Substitutions in a minibinder against a DUF3768 domain-containing protein

The target is a DUF3768 domain-containing protein from Rhodobacterales.

Target sequence: MTTTLDLDPVKEAELIAGQNDAFRRSILGTTPVANAPQGQFVMTRGVAALGPDAQLALTRRVASFDAFNADSDPHGWHEMGVIDFDGTTVWFKVDLYDVDFMHGSPEPSDPEQTRRVLTLLLPSEY

Starting binder sequence: MSARIPRYLPQMGTGEIRLSDGSRALVRFLVFDEDGEVDIEVTVNLLDADGEVVGYAVVDSDDNDFELTDDDLAAADELIREALR

Predicted starting complex, target first:
């Protein structure tokens, strides 16, 4: 009954964070597909309504984001970040699903069993 | 939140193309799917040599900072098709 993945929590968090970083950086379409875990990028209608300049700027801020802290990212997975965009607070979050996008991933650190969705949203839309 | 199904949120994508005049541009698109009726909003962001945005054009808008040629539109369409493949 040994699990198929028996990493200590620190090493597991580092692996997942690296995968989330690779996925997040692919949002610009310049990261090679073979290196990025699979998933989707979405934005809420509230973020879309900020307009085309804001949409692009936020996408770039997501791709280059490195300001993770214990308040927004308590598990160290690099799964949520807070962006201050010209006085407007915008969040991004990464949810880790199974391959069918039906439930949470059965093994978050295994990219073959995991599909990611990165959402840009306003705090009021949480 | 982990049980949220992503299908009803607008899907987005971004990629770089070269415009017909040789300029760099970032294409960004949003896919709205409402009960099988799909609409794609496309924005082309003109970049300077340092990668800074110096203007944008929304496809099918007449209030843009610059005009897109038919070749520019074809390049954006190709990027979007490949991304949605």
């Amino acid at each position: 009954m040994t699990t198929t993945l028996d990493l200590d929590p620190v090493k597991e968090a580092e692996l997942i964070a690296g995968q989330n970083d690779a996925f997040r950086r692919s949002i610009l379409g310049t990261t090679p597909v073979a290196n990025a875990p699979q998933g989707q990028f979405v934005m809420t209608r509230g973020v879309a309504a900020l307009g085309p300049d804001a949409q692009l700027a936020l996408t770039r801020r997501v791709a280059s984001f490195d300001a993770f802290n214990a308040d927004s990212d308590p598990h160290g997975w690099h799964e949520m970040g807070v962006i201050d965009f010209d006085g407007t607070t915008v969040w991004f979050k990464v949810d880790l699903y199974d391959v069918d996008f039906m439930h949470g991933s059965p093994e978050p650190s295994d990219p073959e069993q995991t599909r990611r969705v990165l959402t840009l949203l306003l705090p009021s839309e949480y | 939140m982990s049980a949220r199904i992503p299908r009803y949120l607008p899907q987005m994508g971004t990629g770089e193309i070269r415009l017909s005049d040789g300029s760099r541009a970032l294409v960004r698109f949003l896919v709205f799917d409402e009960d099988g009726e799909v609409d794609i909003e496309v924005t082309v962001n003109l970049l300077d040599a340092d990668g800074e945005v110096v203007g944008y054009a929304v496809v099918d808008s007449d209030d843009n900072d610059f005009e897109l040629t038919d070749d520019d539109l074809a390049a954006a369409d190709e990027l979007i098709r490949e991304a949605l493949r």

Every structure and outcome here is a computed prediction, and no binding has been measured.

1. What follows from changing L to P at position 47, in the binder's third strand? Result: The modelled interface deteriorates sharply. L47 only grazes target R60, yet with proline the binder cannot be placed reliably. Proline lacks the backbone NH used in strand pairing, so the damage probably lies in the binder's own sheet.

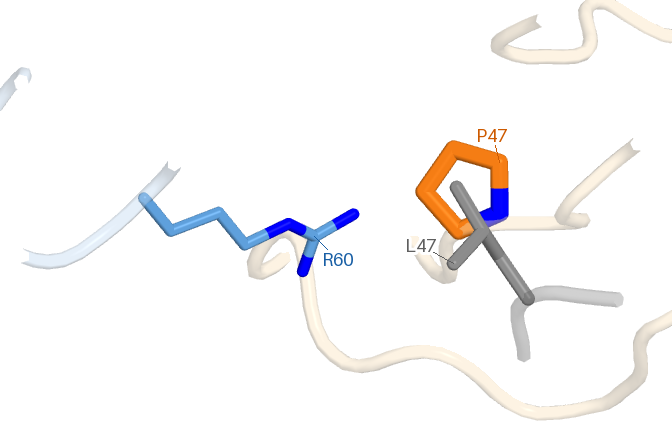
L to P at position 47, with the old side chain gray, the new one orange and target R60 blue. The close-ups each come from a single predicted structure, whose polar contacts are dashed; some don't hold up in repeat predictions, and the text doesn't count them.

2. What if we pair L to A at position 26, in the second strand, with L to F at position 47? Result: The pair is computed to be unfavorable. Both leucines lie at the fringe of the interface, L26 near target L56 and R60, and L47 near R60. The new design has no dependable docking, and neither substitution can be blamed alone.

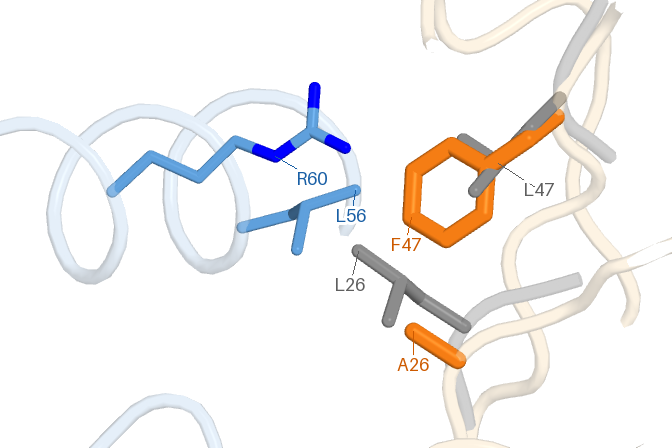
L to A at position 26 and L to F at position 47, beside target L56 and R60.

3. How does M to V at position 12, in the first strand, fare? Result: It is expected to reduce affinity greatly. M12 nestles among target I27, F41, V42, M43 and T59, and its backbone hydrogen-bonds to that of F41. Valine yields no convincing complex, perhaps because its short, branched side chain cannot fill this largely hydrophobic patch.

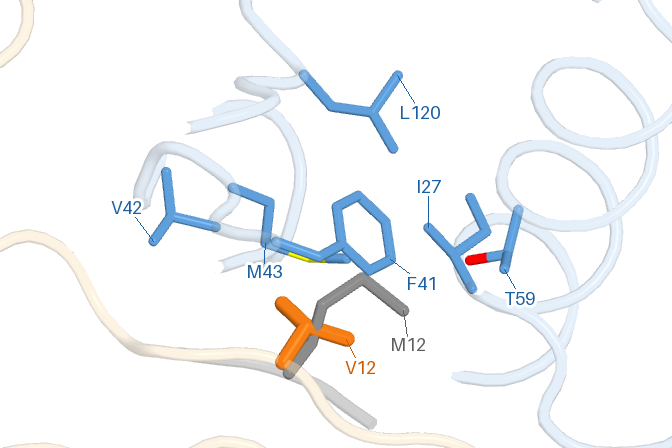
M to V at position 12, among target I27, F41, V42, M43, T59 and L120.

4. What about N to E at position 45, in the third strand? Result: The modelled interface deteriorates. N45 rests against target L56, whereas glutamate leaves the binder's placement uncertain. A negative charge plausibly sits poorly beside that leucine and the target's nearby D53.

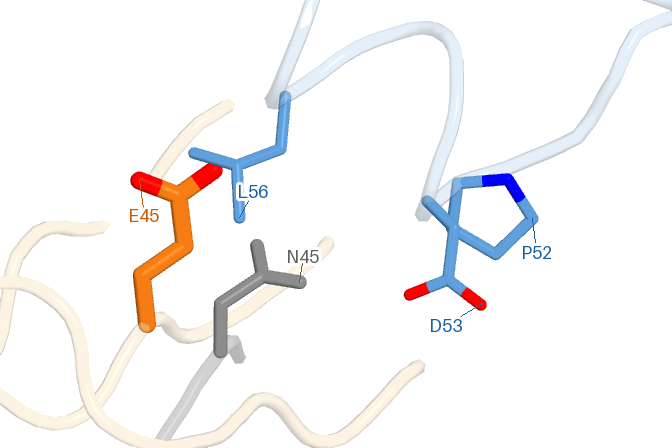
N to E at position 45, near target P52, D53 and L56.

5. What does Y to K at position 56, in the fourth strand, do? Result: The substitution is computed to be favorable, and this design becomes the running best. Tyrosine lies against target P52 and D53. Lysine stays against D53 and adds a salt bridge to it, so complementary charge is the likely benefit. Binder R28 also gains contact with target P52 and L56.

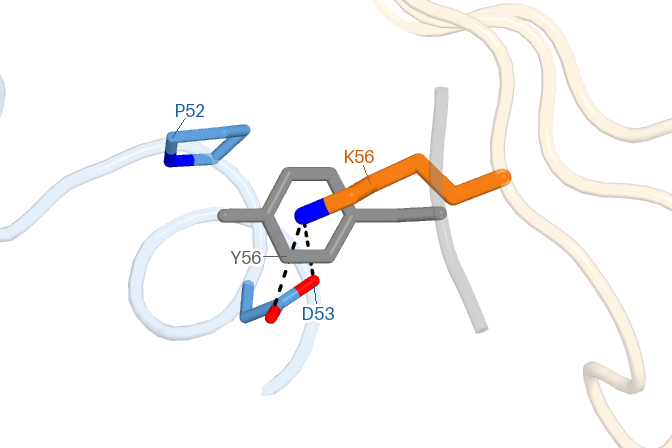
Y to K at position 56, beside target P52 and D53.

6. Does Y to M at position 8, in the binder's opening loop, matter? Result: It is expected to reduce affinity. Neither side chain touches the target consistently, but binder F32 loses its packing against target R45, and binder E34 loses its salt bridge to that arginine. The local contacts do not explain this indirect effect.

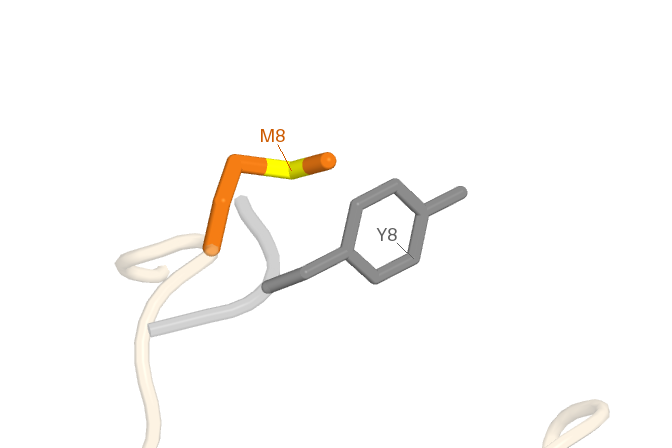
Y to M at position 8, with no target residue near enough to draw.

7. How about Q to M at position 11, in the first strand, with E to D at position 34, in the second? Result: Together they are computed to be unfavorable. Methionine settles against target Q40 and V42, which glutamine only skims, but the shorter aspartate gives up the salt bridge to target R45. Binder L9, M12 and F32 also lose some packing. These losses may outweigh the gains, which include hydrogen bonds to the backbone of target I27 and L28.

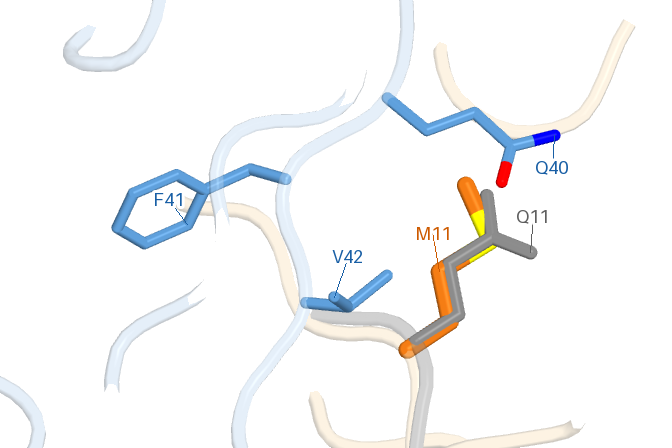
Q to M at position 11, alongside target Q40, F41 and V42.

8. What comes of L to G at position 30, in the second strand? Result: The modelled interface deteriorates severely. L30 presses against target M43, and with glycine no trustworthy binding arrangement emerges. Removing the side chain probably costs hydrophobic contact, and glycine may also loosen the strand.

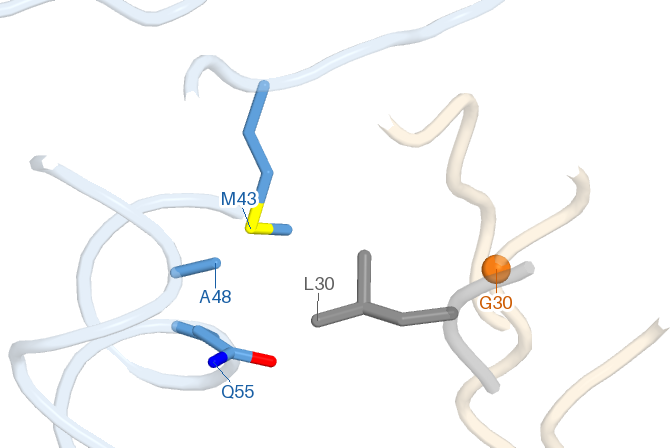
L to G at position 30, near target M43, A48 and Q55.

9. Where does L to V at position 9, in the opening loop, take us? Result: The change is expected to reduce affinity. Leucine contacts target V42 and T44, and valine keeps both while adding target M43. The contacts offer no explanation, a reminder that touching more residues need not mean fitting better.

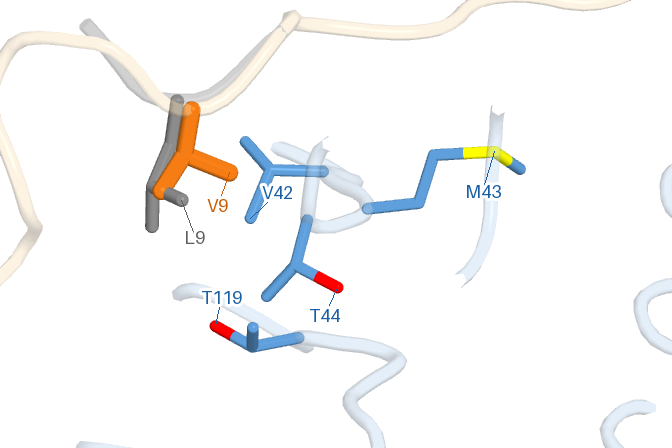
L to V at position 9, with target V42, M43, T44 and T119.

10. What would you expect from R to L at position 28, in the second strand? Result: The modelled interface improves greatly, making this the running best. Arginine lies against target P52, Q55 and L56 and hydrogen-bonds to Q55. Leucine keeps only the packing with Q55 and L56, while binder T14 gains hydrogen bonds to the backbone of target I27 and G29. A compact nonpolar side chain probably suits this helix face better than a charge that is costly to bury.

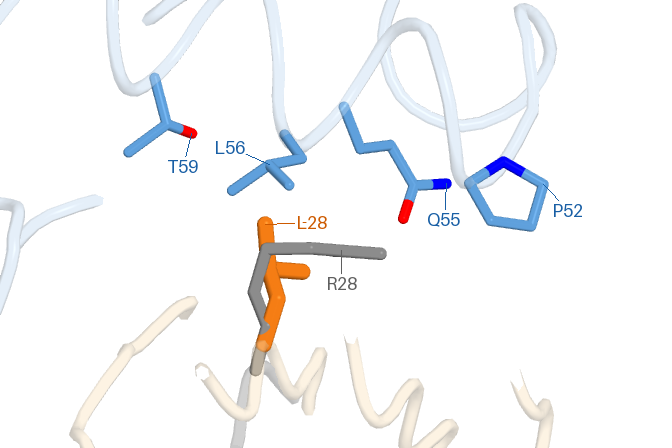
R to L at position 28, facing target P52, Q55, L56 and T59.

11. And K to R at position 56, in the fourth strand? Result: Predicted affinity is essentially unchanged, so lysine stays. Arginine preserves the packing and salt bridge with target D53, although contact with target P52 slips. The positive charge seems to matter more than which residue supplies it.

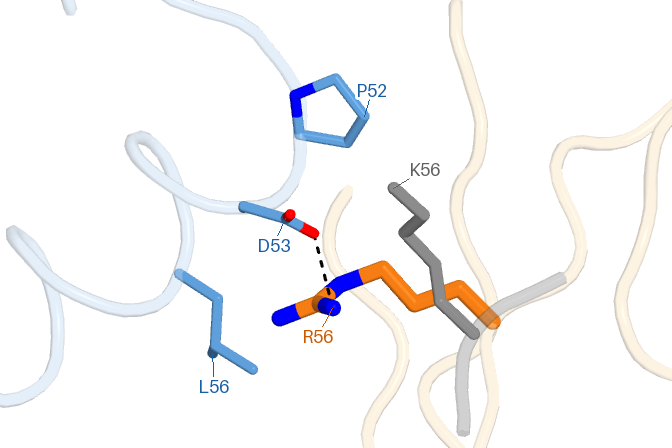
K to R at position 56, beside target P52, D53 and L56.

12. What happens when E to L at position 16, in the first strand, accompanies L to A at position 26? Result: The design is computed to be strongly unfavorable. Either residue at position 16 touches target T30, but alanine loses the contact that L26 makes with target L56. Both designs carrying A26 fall behind, which suggests that this leucine matters, though neither isolates it.

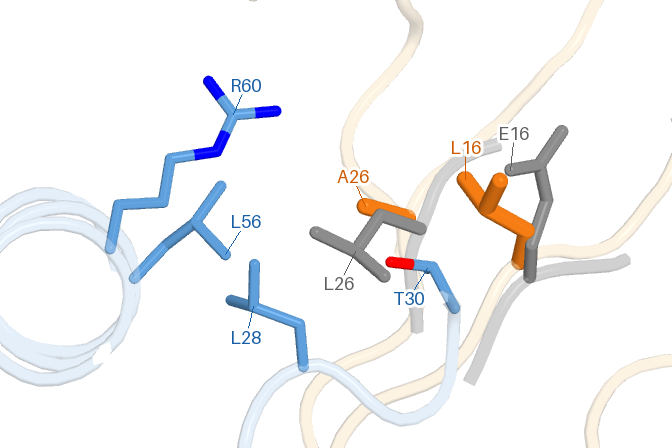
E to L at position 16 and L to A at position 26, with target L28, T30, L56 and R60.

13. How does the second strand take E to P at position 34? Result: The modelled interface deteriorates. In the running best, E34 makes only light contact with target R45, and proline has no lasting target contact. Losing a negative charge near the arginine may contribute, as may proline's constraint on the backbone.

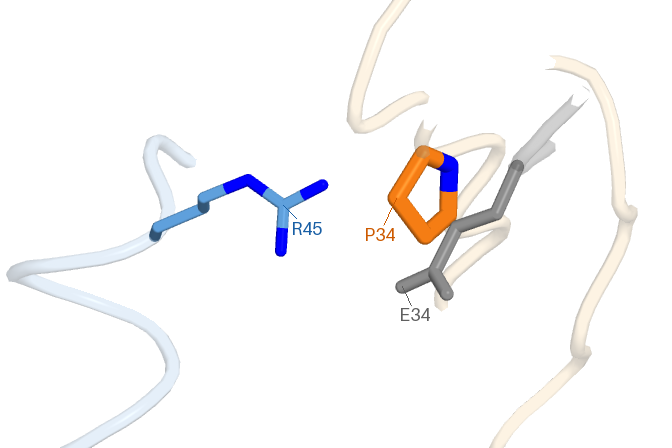
E to P at position 34, near target R45.

14. What of I to H at position 5, in the opening loop, together with N to F at position 45? Result: The pair is expected to enhance affinity, and both enter the running best. Position 5 merely trades a glancing contact with target Y97 for one with F101. Phenylalanine covers target P52 as well as L56, which asparagine already reaches, and binder P6 gains contact with target Y97. The ring's broader nonpolar surface is a plausible cause, but the substitutions are not tested separately.

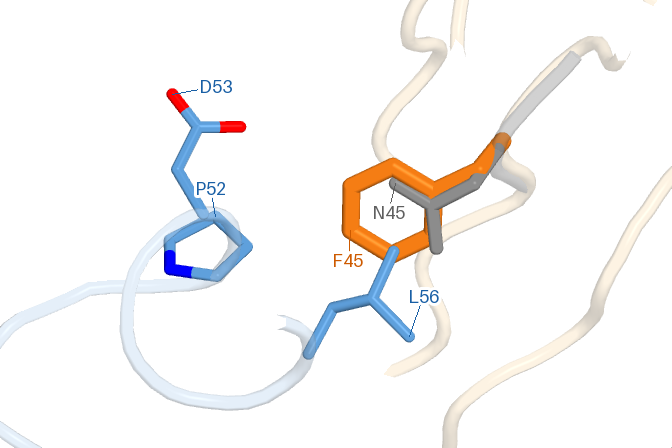
N to F at position 45, facing target P52, D53 and L56.

15. What is the effect of P to W at position 10, just before the first strand? Result: It is computed to be unfavorable. The backbone hydrogen bond with target M43 survives, and tryptophan reaches target A48. However, binder P6 parts from target V117 and binder K56 from target P52, so the bulky ring may shift the binder.

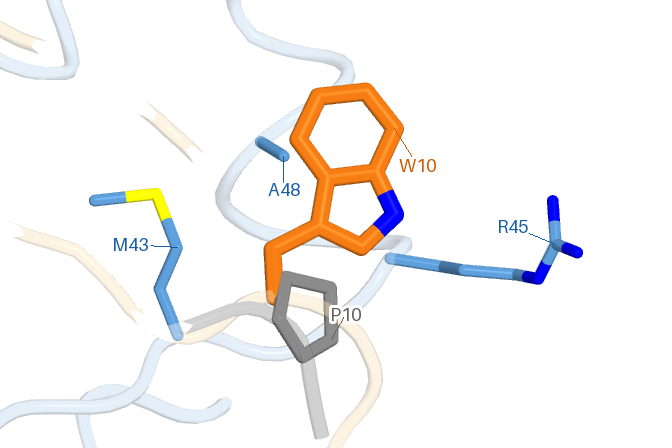
P to W at position 10, near target M43, R45 and A48.

16. And if we make it P to A at position 10? Result: The modelled interface holds about level, and the running best keeps proline. Alanine makes the same backbone bond with target M43. The loop exchanges contacts with target Y97 and V117 for others with V42 and R45. Apparently a small residue is enough here.

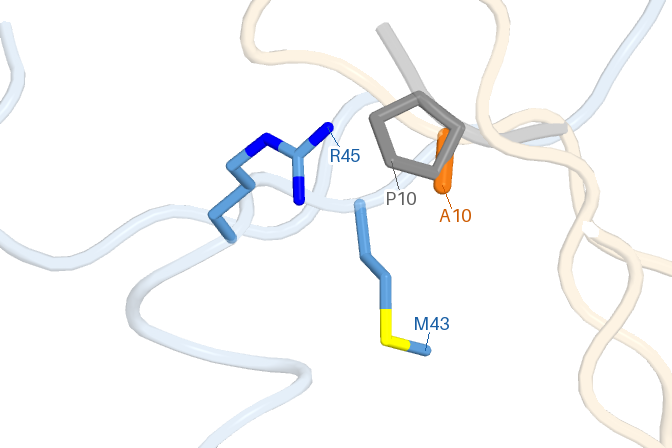
P to A at position 10, near target M43 and R45.

17. What do M to R at position 12 and L to E at position 30, in the first and second strands, do together? Result: They are expected to reduce affinity substantially. Arginine keeps the backbone bond to target F41 and hydrogen-bonds to target Q55, but loses target I27 and V42. Glutamate gives up leucine's contact with target M43. Binder P10's backbone bond and the contacts with target R45 also disappear. Charges probably suit this hydrophobic patch poorly, though their separate effects are unknown.

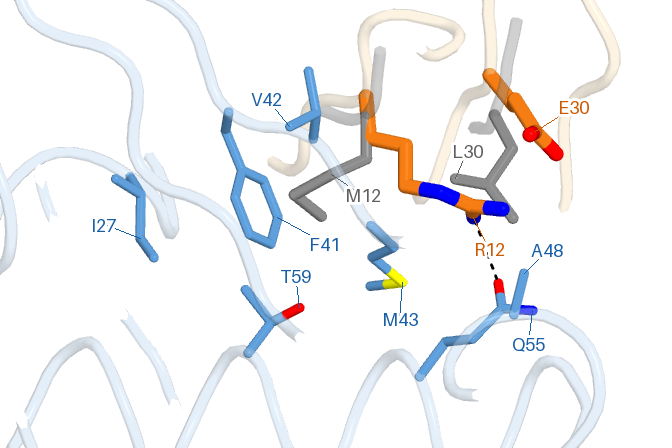
M to R at position 12 and L to E at position 30, among target residues including I27, F41, V42, M43 and Q55.

The overall best is design 14, computed to be far more favorable than the start. It carries I to H at position 5, R to L at position 28, N to F at position 45 and Y to K at position 56.

Final binder sequence: MSARHPRYLPQMGTGEIRLSDGSRALVLFLVFDEDGEVDIEVTVFLLDADGEVVGKAVVDSDDNDFELTDDDLAAADELIREALR

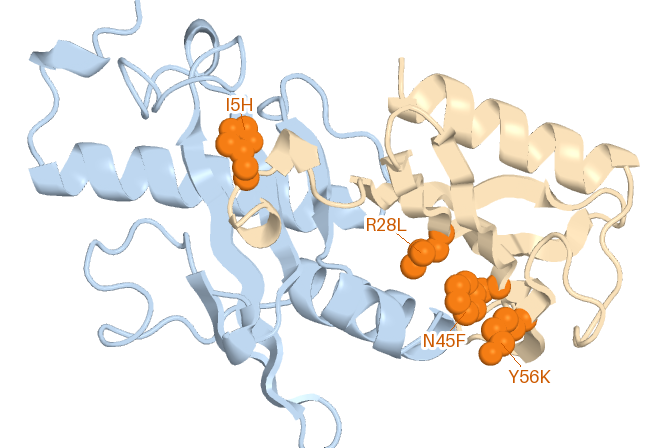
The whole final complex, with the target pale blue, the binder pale orange and side chains that differ from the start as orange spheres.

What, then, does this target want? The predictions favor a hydrophobic center, with binder M12 reaching target I27, F41, V42 and M43, and binder L30 also meeting M43. Backbone hydrogen bonds from binder positions 10 and 12 secure the target's strand. Against the target helix bearing P52, Q55 and L56, they favor nonpolar binder side chains: clearly L28 and, less certainly, L26 and F45.

Around that center, the predictions favor complementary charges: lysine or arginine at binder position 56 for target D53, and probably glutamate at position 34 for target R45. In the binder's opening loop, they support keeping Y8, L9 and a small residue at position 10. They argue against shrinking or charging the central hydrophobic residues, placing glutamate at position 45, and putting proline or glycine at the strand positions tested.